# Reshaping a minibinder against the esterase BesA

The target was BesA, a ferri-bacillibactin esterase from Bacteroidota, and the sequence used may represent just one domain. The site combined a β-strand available for backbone pairing with the loop and helices around it.

Target sequence: MDLLRLGHLSGELFKEIDQRYRTKAEKTILGESAAGLFVLETFFLEPELFTNYIAFDPSLWWNDHYLVRTAKANLEKNKPVEKKLWFAGSNATDIAPYTKELAAILTENKDEALKWRYADEPNEVHTSIFRATKEKALIWALNP

Starting binder, 67 residues: MDEEYVVVVDDPGRSAREIAERLRRVLEAVRRRYREQGGSEVSIWVLQRFEDPRGRDVVRLRAYFRR

Structure prediction before any mutation:
């Protein structure tokens, strides 16, 4: 699913809800692995689409870890104001180095308007990290 | 392909922990049923909180499956 398709789906969903209900403006997207990469790509490139972003073991190795390589520039360009980002990294060798590097970049980008958390999970593997951490992610995201 | 689930959280004393636990159980149930039907994974989850016409605090959960 690319950003254009996601933008179309989210736009239709939000319009339907706004027409029928009073919304609280809180919108959360979450995904794991390739979908986790998509969640992070959306956060960096189109941060206004959601309020909370949750990624489990995102495939940050994709395309020579381009999203990590461009993370600082995208934060400066698309400033995620009043957004929350939660991501977790297992011990998978194609995941762990990149989630740790992304966390280091976010640590250096001290932006009070962005709330973020990195869950380093060296005792979890790619196939176990979602089950192990999803409740923590939801508790964190749903707290003000 | 997508499926929609609604979780009612209309309880003024309900904490984020209690809401997250209810959502966790729904997520696990959906993943289990999808796996039992021969699927391999849920691609994306989208959650939206809103107030329904009766004033209840509701979370709408939508699961998108990879084809």
């Amino acid at each position: 699913m690319d950003l254009l398709r996601l933008g179309h789906l989210s736009g239709e969903l939000f319009k339907e809800i706004d027409q029928r209900y009073r919304t609280k403006a809180e919108k959360t997207i979450l995904g794991e692995s390739a979908a986790g990469l998509f969640v992070l790509e959306t956060f960096f490139l189109e941060p206004e689409l959601f309020t909370n972003y949750i990624a489990f073991d995102p495939s940050l190795w994709w395309n020579d870890h381009y999203l990590v390589r461009t993370a600082k520039a995208n934060l400066e360009k698309n400033k995620p104001v009043e957004k929350k980002l939660w991501f977790a990294g297992s011990n998978a060798t194609d995941i762990a180095p990149y989630t740790k590097e992304l966390a280091a970049i976010l640590t250096e980008n001290k932006d009070e308007a962005l709330k973020w958390r990195y869950a380093d999970e060296p005792n979890e593997v790619h196939t176990s990290i979602f089950r192990a951490t999803k409740e923590k992610a939801l508790i964190w995201a749903l707290n003000p | 392909m997508d499926e929609e689930y609604v979780v009612v959280v209309d309880d003024p004393g309900r904490s984020a922990r209690e809401i997250a636990e209810r959502l966790r159980r729904v997520l696990e149930a959906v993943r289990r049923r999808y796996r039992e039907q021969g699927g391999s994974e849920v691609s994306i989850w989208v959650l939206q909180r809103f107030e329904d016409p009766r004033g209840r605090d509701v979370v709408r959960l939508r699961a998108y499956f990879r084809r």

Every structure and every verdict on binding here came from prediction, not experiment.

At the start, the binder's second strand paired with the target between R22 and L30, while its helix lay along target residues F130 to N143. Each new design was made by editing the best one so far, called the working design, and was compared with it.

## The binder's strands and the start of its helix

Consider Y to R at position 5, which was predicted to improve binding. Neither side chain made a steady contact with the target from this spot on the binder's first strand, so the contacts did not explain the gain. The edit entered the working design.

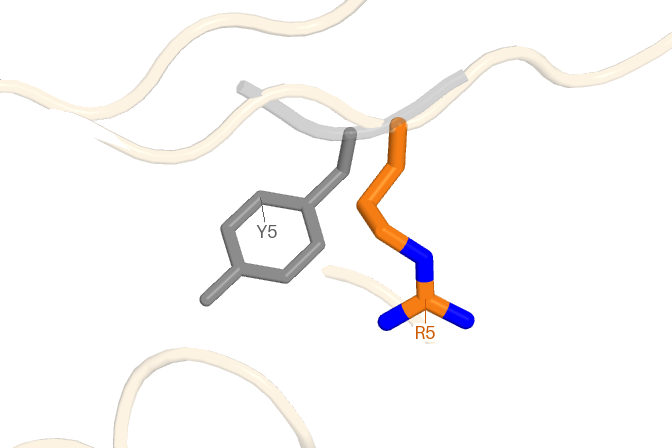
Y to R at position 5, with the old side chain gray and the new one orange; target residues, blue in these close-ups, were too distant to draw. The close-ups each come from a single predicted structure, whose polar contacts are dashed; some don't hold up in repeat predictions, and the text doesn't count them.

Binding was next examined for R to Y at position 17, W to N at 45, R to L at 49 and E to D at 51, and the predicted result was a large loss. The complex could no longer be placed with confidence. Binder W45 had leaned on target L30, and binder R49 had hydrogen-bonded to the backbone of target E26 and L142, whereas positions 17 and 51 had made only glancing contacts. No single edit could be blamed from this design, and all were dropped.

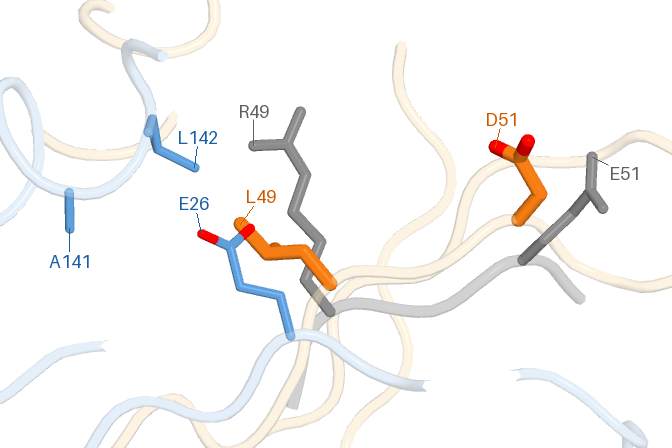
R to L at position 49 and E to D at 51, overlaid on the earlier pose, with target E26, A141 and L142.

The model suggested that W to Y at position 45 left affinity lower than before. Tyrosine kept both the backbone pairing and the side-chain contact with target L30, and binder R49 gained contact with target E26. The smaller, more polar ring may have covered the leucine less well, though the contacts showed no clear cause. Tryptophan stayed.

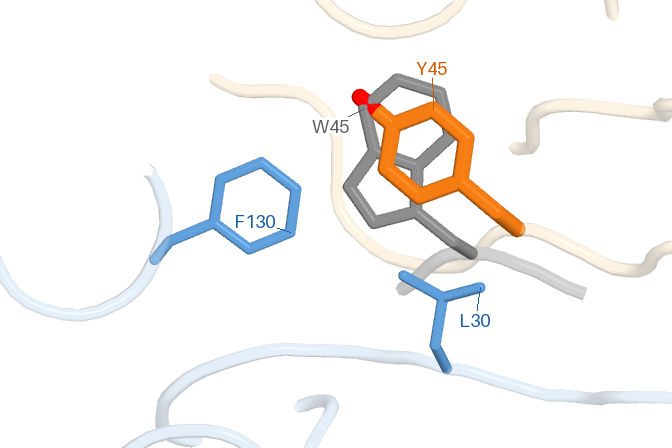
W to Y at position 45, with target L30 and F130.

Put simply, R to Y at position 49 was expected to make the binder stick far less tightly. No reliable arrangement of the complex emerged. The binder's arginine had paired with target E26 while also bonding to the backbone of target L142. A broad, rigid ring may have fitted poorly between those parts of the target, and the edit was discarded.

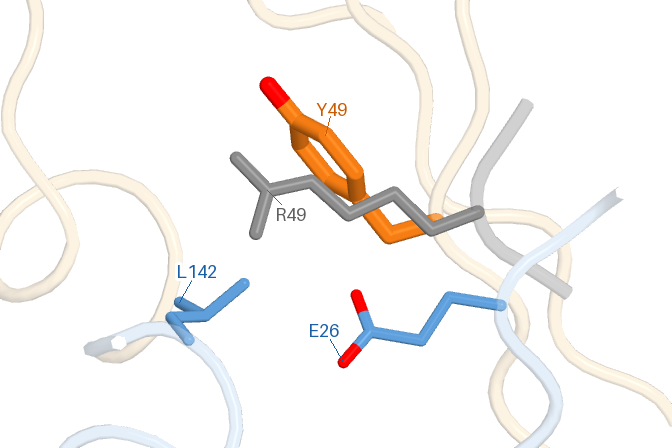
R to Y at position 49, overlaid on the earlier pose, with target E26 and L142.

Judged against the working design, R to Y at position 17 conferred greatly diminished predicted binding. This arginine on the binder's helix had only brushed target I139, so its contacts hardly explained why the binder's placement became uncertain. The edit was rejected, and it could have been enough to sink the earlier combination that included it.

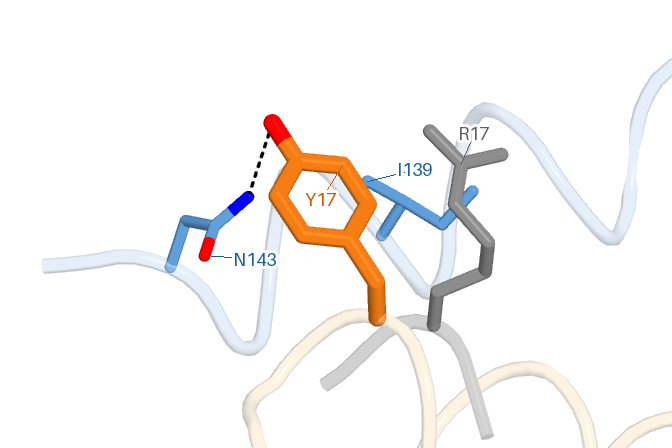
R to Y at position 17, with target I139 and N143.

When Q to M at position 48 was modeled, the complex was strongly destabilized and had no dependable geometry. From the binder's second strand, glutamine had rested against target L13 and F14. Such greasy neighbors would ordinarily suit methionine, so they offered no explanation. The polar amide may have mattered, and it was kept.

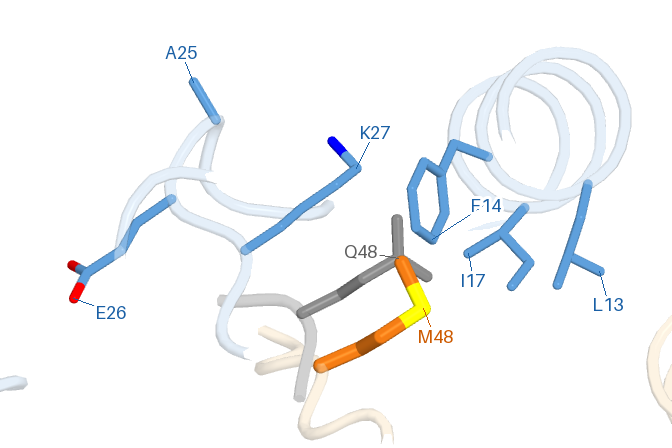
Q to M at position 48, with target L13, F14, I17 and A25 to K27.

## The helix face and the length of the pairing strand

Consider R to F at position 24, S to R at 43 and D to P at 52, which together were predicted to worsen binding sharply. The binder's placement became unreliable. Its R24 had lain against target K134 and E135, a charged patch ill suited to phenylalanine. Binder S43 and D52 had only skimmed the target, near A35 and Y21 respectively, but arginine adds bulk and proline can disrupt a strand. Any of these might have been responsible, and none was retained.

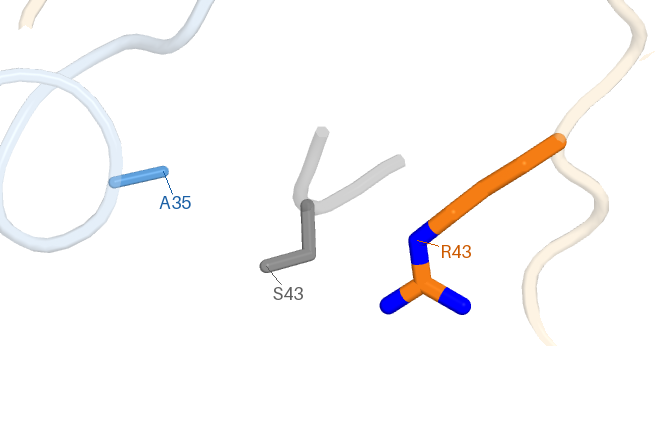
S to R at position 43, overlaid on the earlier pose, with target A35.

For R to I at position 17, A to N at 20, E to N at 51 and R to Q at 60, the computed result was a large loss of binding. No trustworthy complex was found. Binder A20 had nestled against target L138 and I139, where a larger, polar asparagine would plausibly be awkward. The other positions had made only light contacts, although that did not clear them. The working design was unchanged.

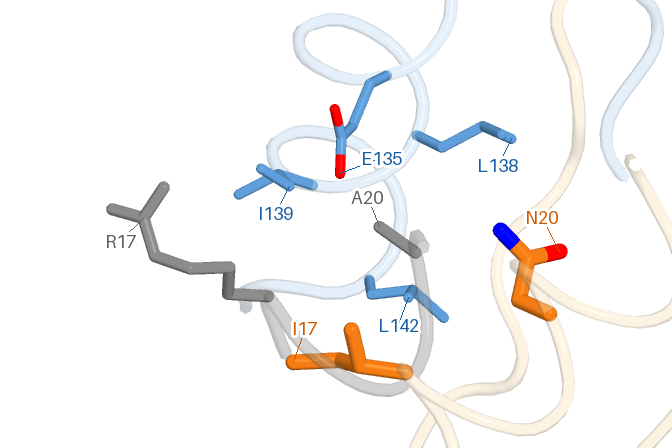
A to N at position 20 and R to I at 17, overlaid on the earlier pose, with target E135, L138, I139 and L142.

The model suggested that I to V at position 19, E to W at 41 and I to V at 44 left affinity far lower, with the binding geometry unresolved. Binder I19 had met target L142, and binder I44 had met target I29 and F38. Shortening both may have loosened these hydrophobic contacts. Tryptophan removed a negative charge near target E32, but also put a bulky ring in the binder's loop. The set was discarded.

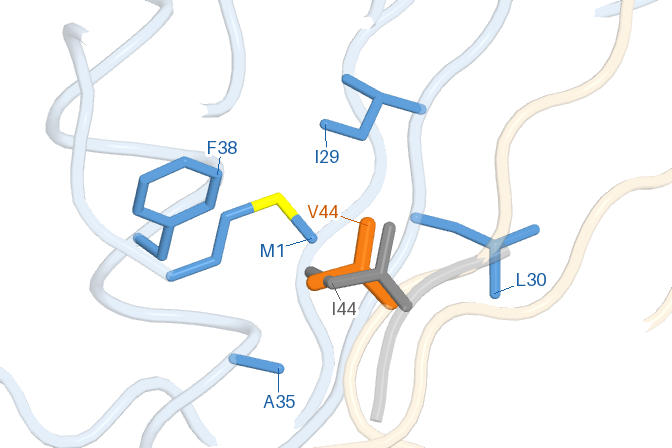
I to V at position 44, with target I29, L30, A35 and F38.

Put simply, L to F at position 23, R to A at 24 and R to Y at 49 were expected to loosen the binder's hold greatly. The model could not settle on a complex. Binder L23 had grazed target L138 and L142, and alanine gave up the reach of binder R24 toward target K134 and E135. Because tyrosine at 49 had been so damaging alone, this rejected design said little about the helix edits.

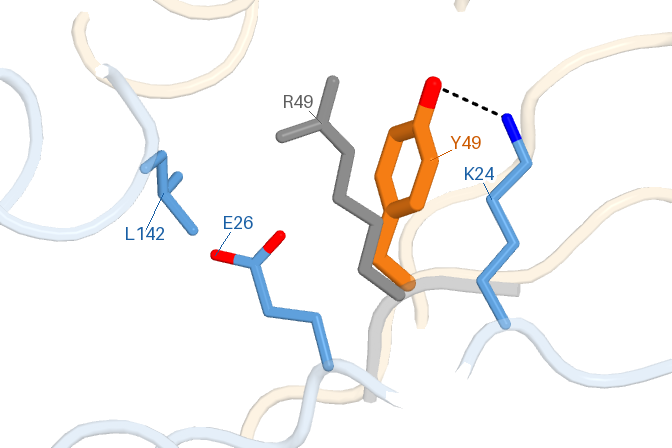
R to Y at position 49, with target K24, E26 and L142.

Against the working design, I to A at position 19, E to K at 41, Q to L at 48 and R to E at 62 conferred much weaker predicted binding. The pose was again uncertain. Lysine might have complemented target E32, but the other edits altered side chains that had touched target L142, L13 and F14. Losing the binder's glutamine was one suspect, given the methionine result. None of the edits went forward.

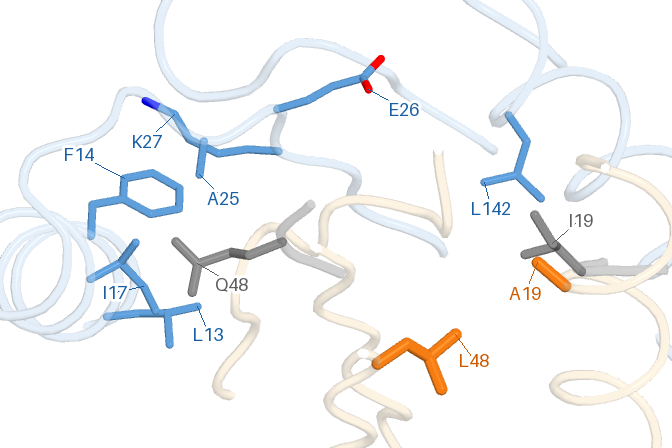
Q to L at position 48 and I to A at 19, overlaid on the earlier pose, with target L13, F14, I17, K27 and L142.

When E to Y at position 41, Q to F at 48, R to L at 49 and D to E at 52 were modeled, the complex was severely destabilized, with no credible pose. The outer edits changed binder residues near target E32 and Y21. The middle pair put sizable hydrophobic groups on the pairing strand, at positions already sensitive to single edits. That may have been the trouble, and the design was set aside.

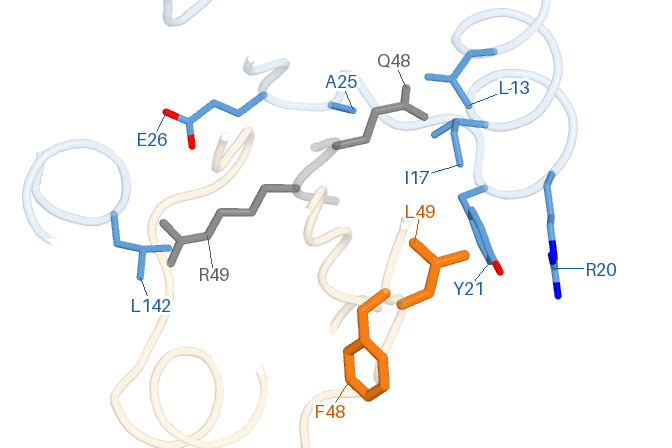
Q to F at position 48 and R to L at 49, overlaid on the earlier pose, with target L13, I17, Y21, E26 and L142.

Consider L to R at position 47, which was predicted to weaken binding greatly and left the pose in doubt. The binder's leucine had paired through its backbone with target T28 and leaned on target L30. A long, charged side chain probably suited this partly hydrophobic spot poorly, and it was not adopted.

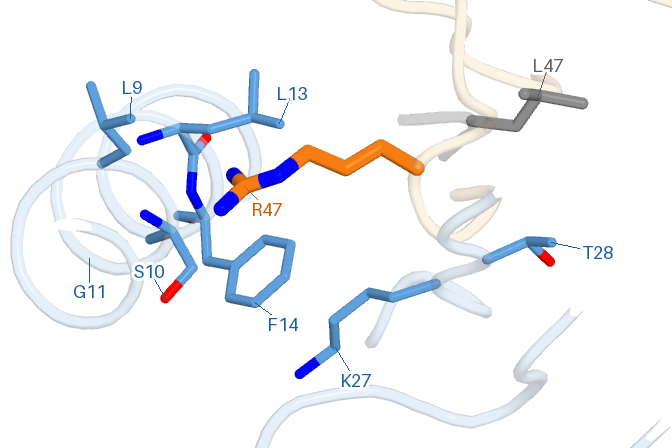
L to R at position 47, overlaid on the earlier pose, with target L13, F14, K27 and T28.

## Around target K134 and the Y21 to I29 stretch

Binding was then examined for E to D at position 28, V to P at 42 and L to V at 47, and the predicted result was a large gain. The binder shifted on the target. Its D28 kept the salt bridge to target K134 with a shorter side chain, while its V47 kept the backbone pairing with target T28 but gave up contact with L30. Binder L27 now reached target F130 and K134, and binder Y64 reached target L13.

Valine favors strands, and proline may have stiffened the binder's loop, where it made no steady target contact. The shorter side chains may also have let the binder seat better. Credit could not be divided, and all three edits joined the working design.

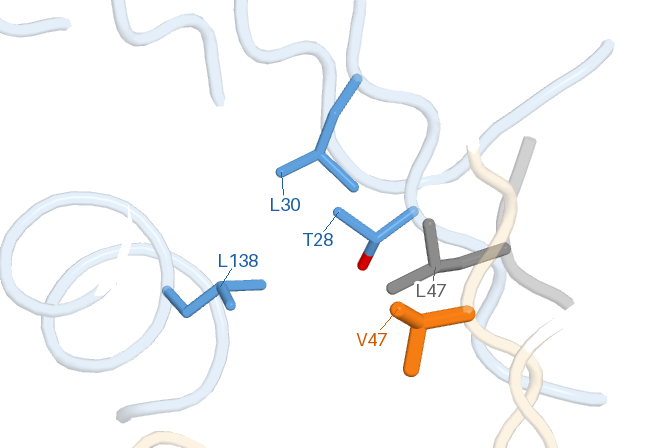
L to V at position 47, with target T28, L30 and L138.

The model suggested that R to N at position 24, R to A at 49, F to L at 50 and R to Q at 60 left affinity higher than before. The pose moved again. Binder N24 traded a salt bridge with target E135 for hydrogen bonds to both K134 and E135. Binder A49 extended the backbone pairing to target K24 as well as E26, binder L50 met target Y21 and T23 in place of A25, and binder Q60 hydrogen-bonded to target D18.

The binder's first strand also engaged, with E4 at target G7, R5 at F14 and V7 at I17, while its helix lost some contact with target L138 and L142. Arginine was evidently dispensable at 49 in this setting, which fitted the idea that tyrosine's bulk had been the problem. The edits were carried forward as a group, with their separate contributions unknown.

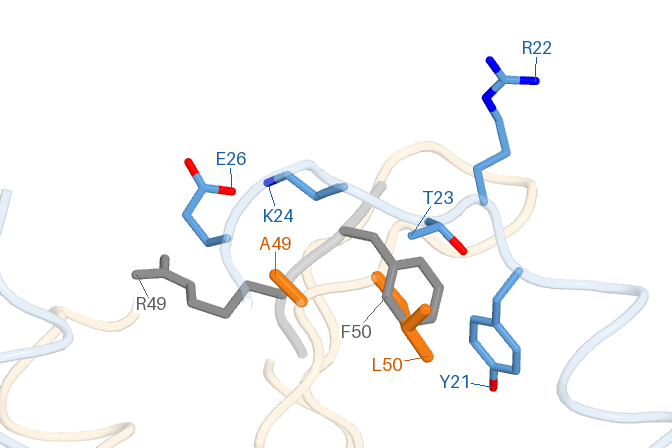
R to A at position 49 and F to L at 50, with the old binder overlaid on the new pose beside target Y21 to K24 and E26.

Put simply, V to T at position 46 was expected to leave the binder sticking about as tightly as before. Threonine has nearly the shape of valine, which may explain why it kept contact with target I29 and F50. Contact with target K27 lapsed, as did the bond from binder E4 to target G7, but binder R62 no longer sat near the like-charged K27. With no clear advantage to the edit, valine remained.

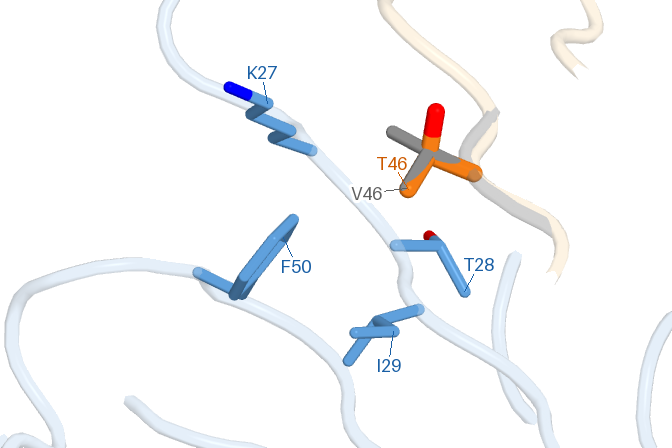
V to T at position 46, with target K27, T28, I29 and F50.

Judged against the working design, V to Y at position 8, R to N at 17, A to D at 49 and L to I at 50 conferred diminished predicted binding. Binder Y8 reached target Y21, binder N17 bonded to target N143, and binder I50 kept leucine's partners. Binder D49, however, lost its backbone pairing with target E26 and brought a like charge close to it. The pose shifted, and the binder's first strand lost its contacts with target G7, F14 and I17. These costs apparently outweighed the additions, including a salt bridge from binder R31 to target E32, and the edits were dropped.

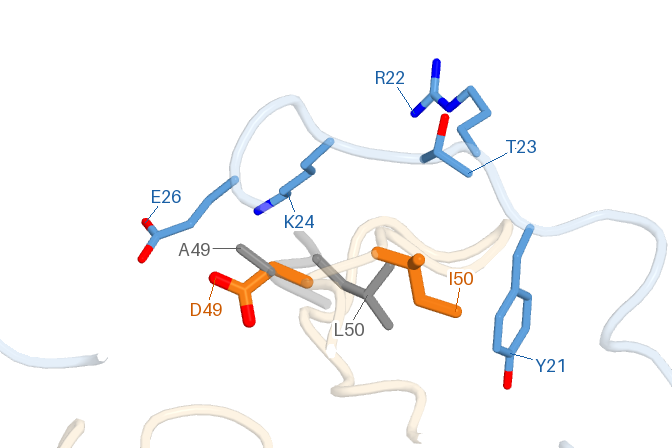
A to D at position 49 and L to I at 50, with target Y21 to K24 and E26.

When Q to L at position 48 was modeled, the complex was strongly destabilized and could not be confidently placed. In the working design, the binder's glutamine now lay against target T23 and K27 and hydrogen-bonded to the backbone of target K24 and E26. Leucine cannot form those side-chain bonds, which plausibly explained the loss and echoed the methionine result. Glutamine stayed.

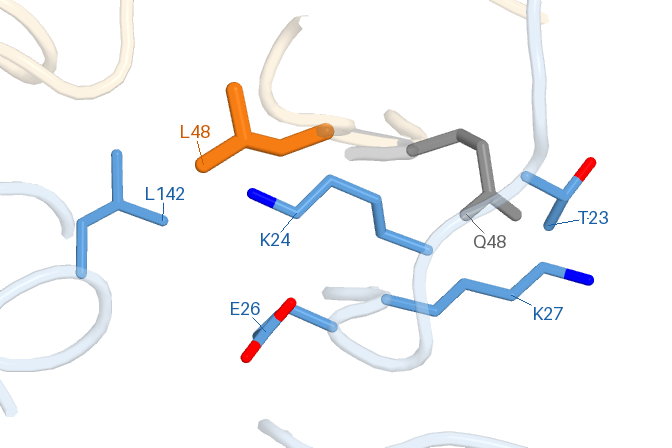
Q to L at position 48, overlaid on the earlier pose, with target T23, K24, E26, K27 and L142.

## The whole interface

The best design carried R5, N24, D28, P42, V47, A49, L50 and Q60. It was predicted to bind far better than the starting binder, with a confidently modeled interface.

Final sequence: MDEERVVVVDDPGRSAREIAERLNRVLDAVRRRYREQGGSEPSIWVVQALEDPRGRDVVQLRAYFRR

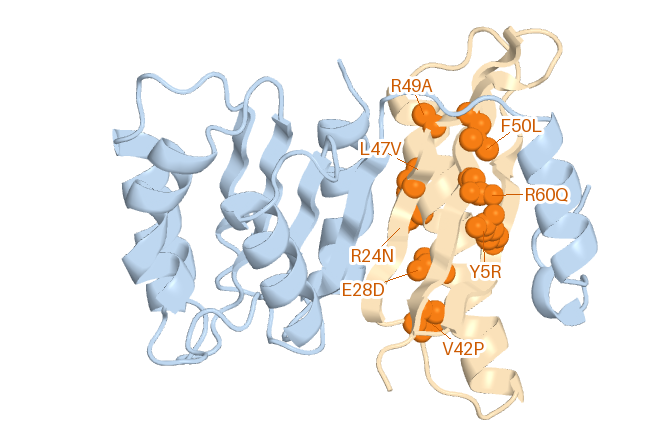
The final complex, with the target pale blue, the binder pale orange and side chains that differ from the start shown as orange spheres.

The predictions favored a binder whose strand paired with the target's backbone through positions 45, 47, 49 and 51. Single edits supported tryptophan over tyrosine at 45, beside target L30, and a polar glutamine at 48. The best design also had compact V47 and A49, with hydrophobic I44, V46 and L50 against target F38, I29 and Y21, although threonine served about as well at 46.

On the helix, the favored arrangement placed small A20 against target L138 and I139, hydrophobic L27 against target F130, and short, polar N24 and acidic D28 at target K134. Binder R5 and Q60 both engaged target D18. Most of these preferences rested on modeled contacts or grouped edits, so they were less firmly established.

The predictions argued against tyrosine at binder positions 17 and 49, arginine at 47 and hydrophobic replacements at 48. More tentatively, they disfavored an acidic side chain at 49, next to target E26.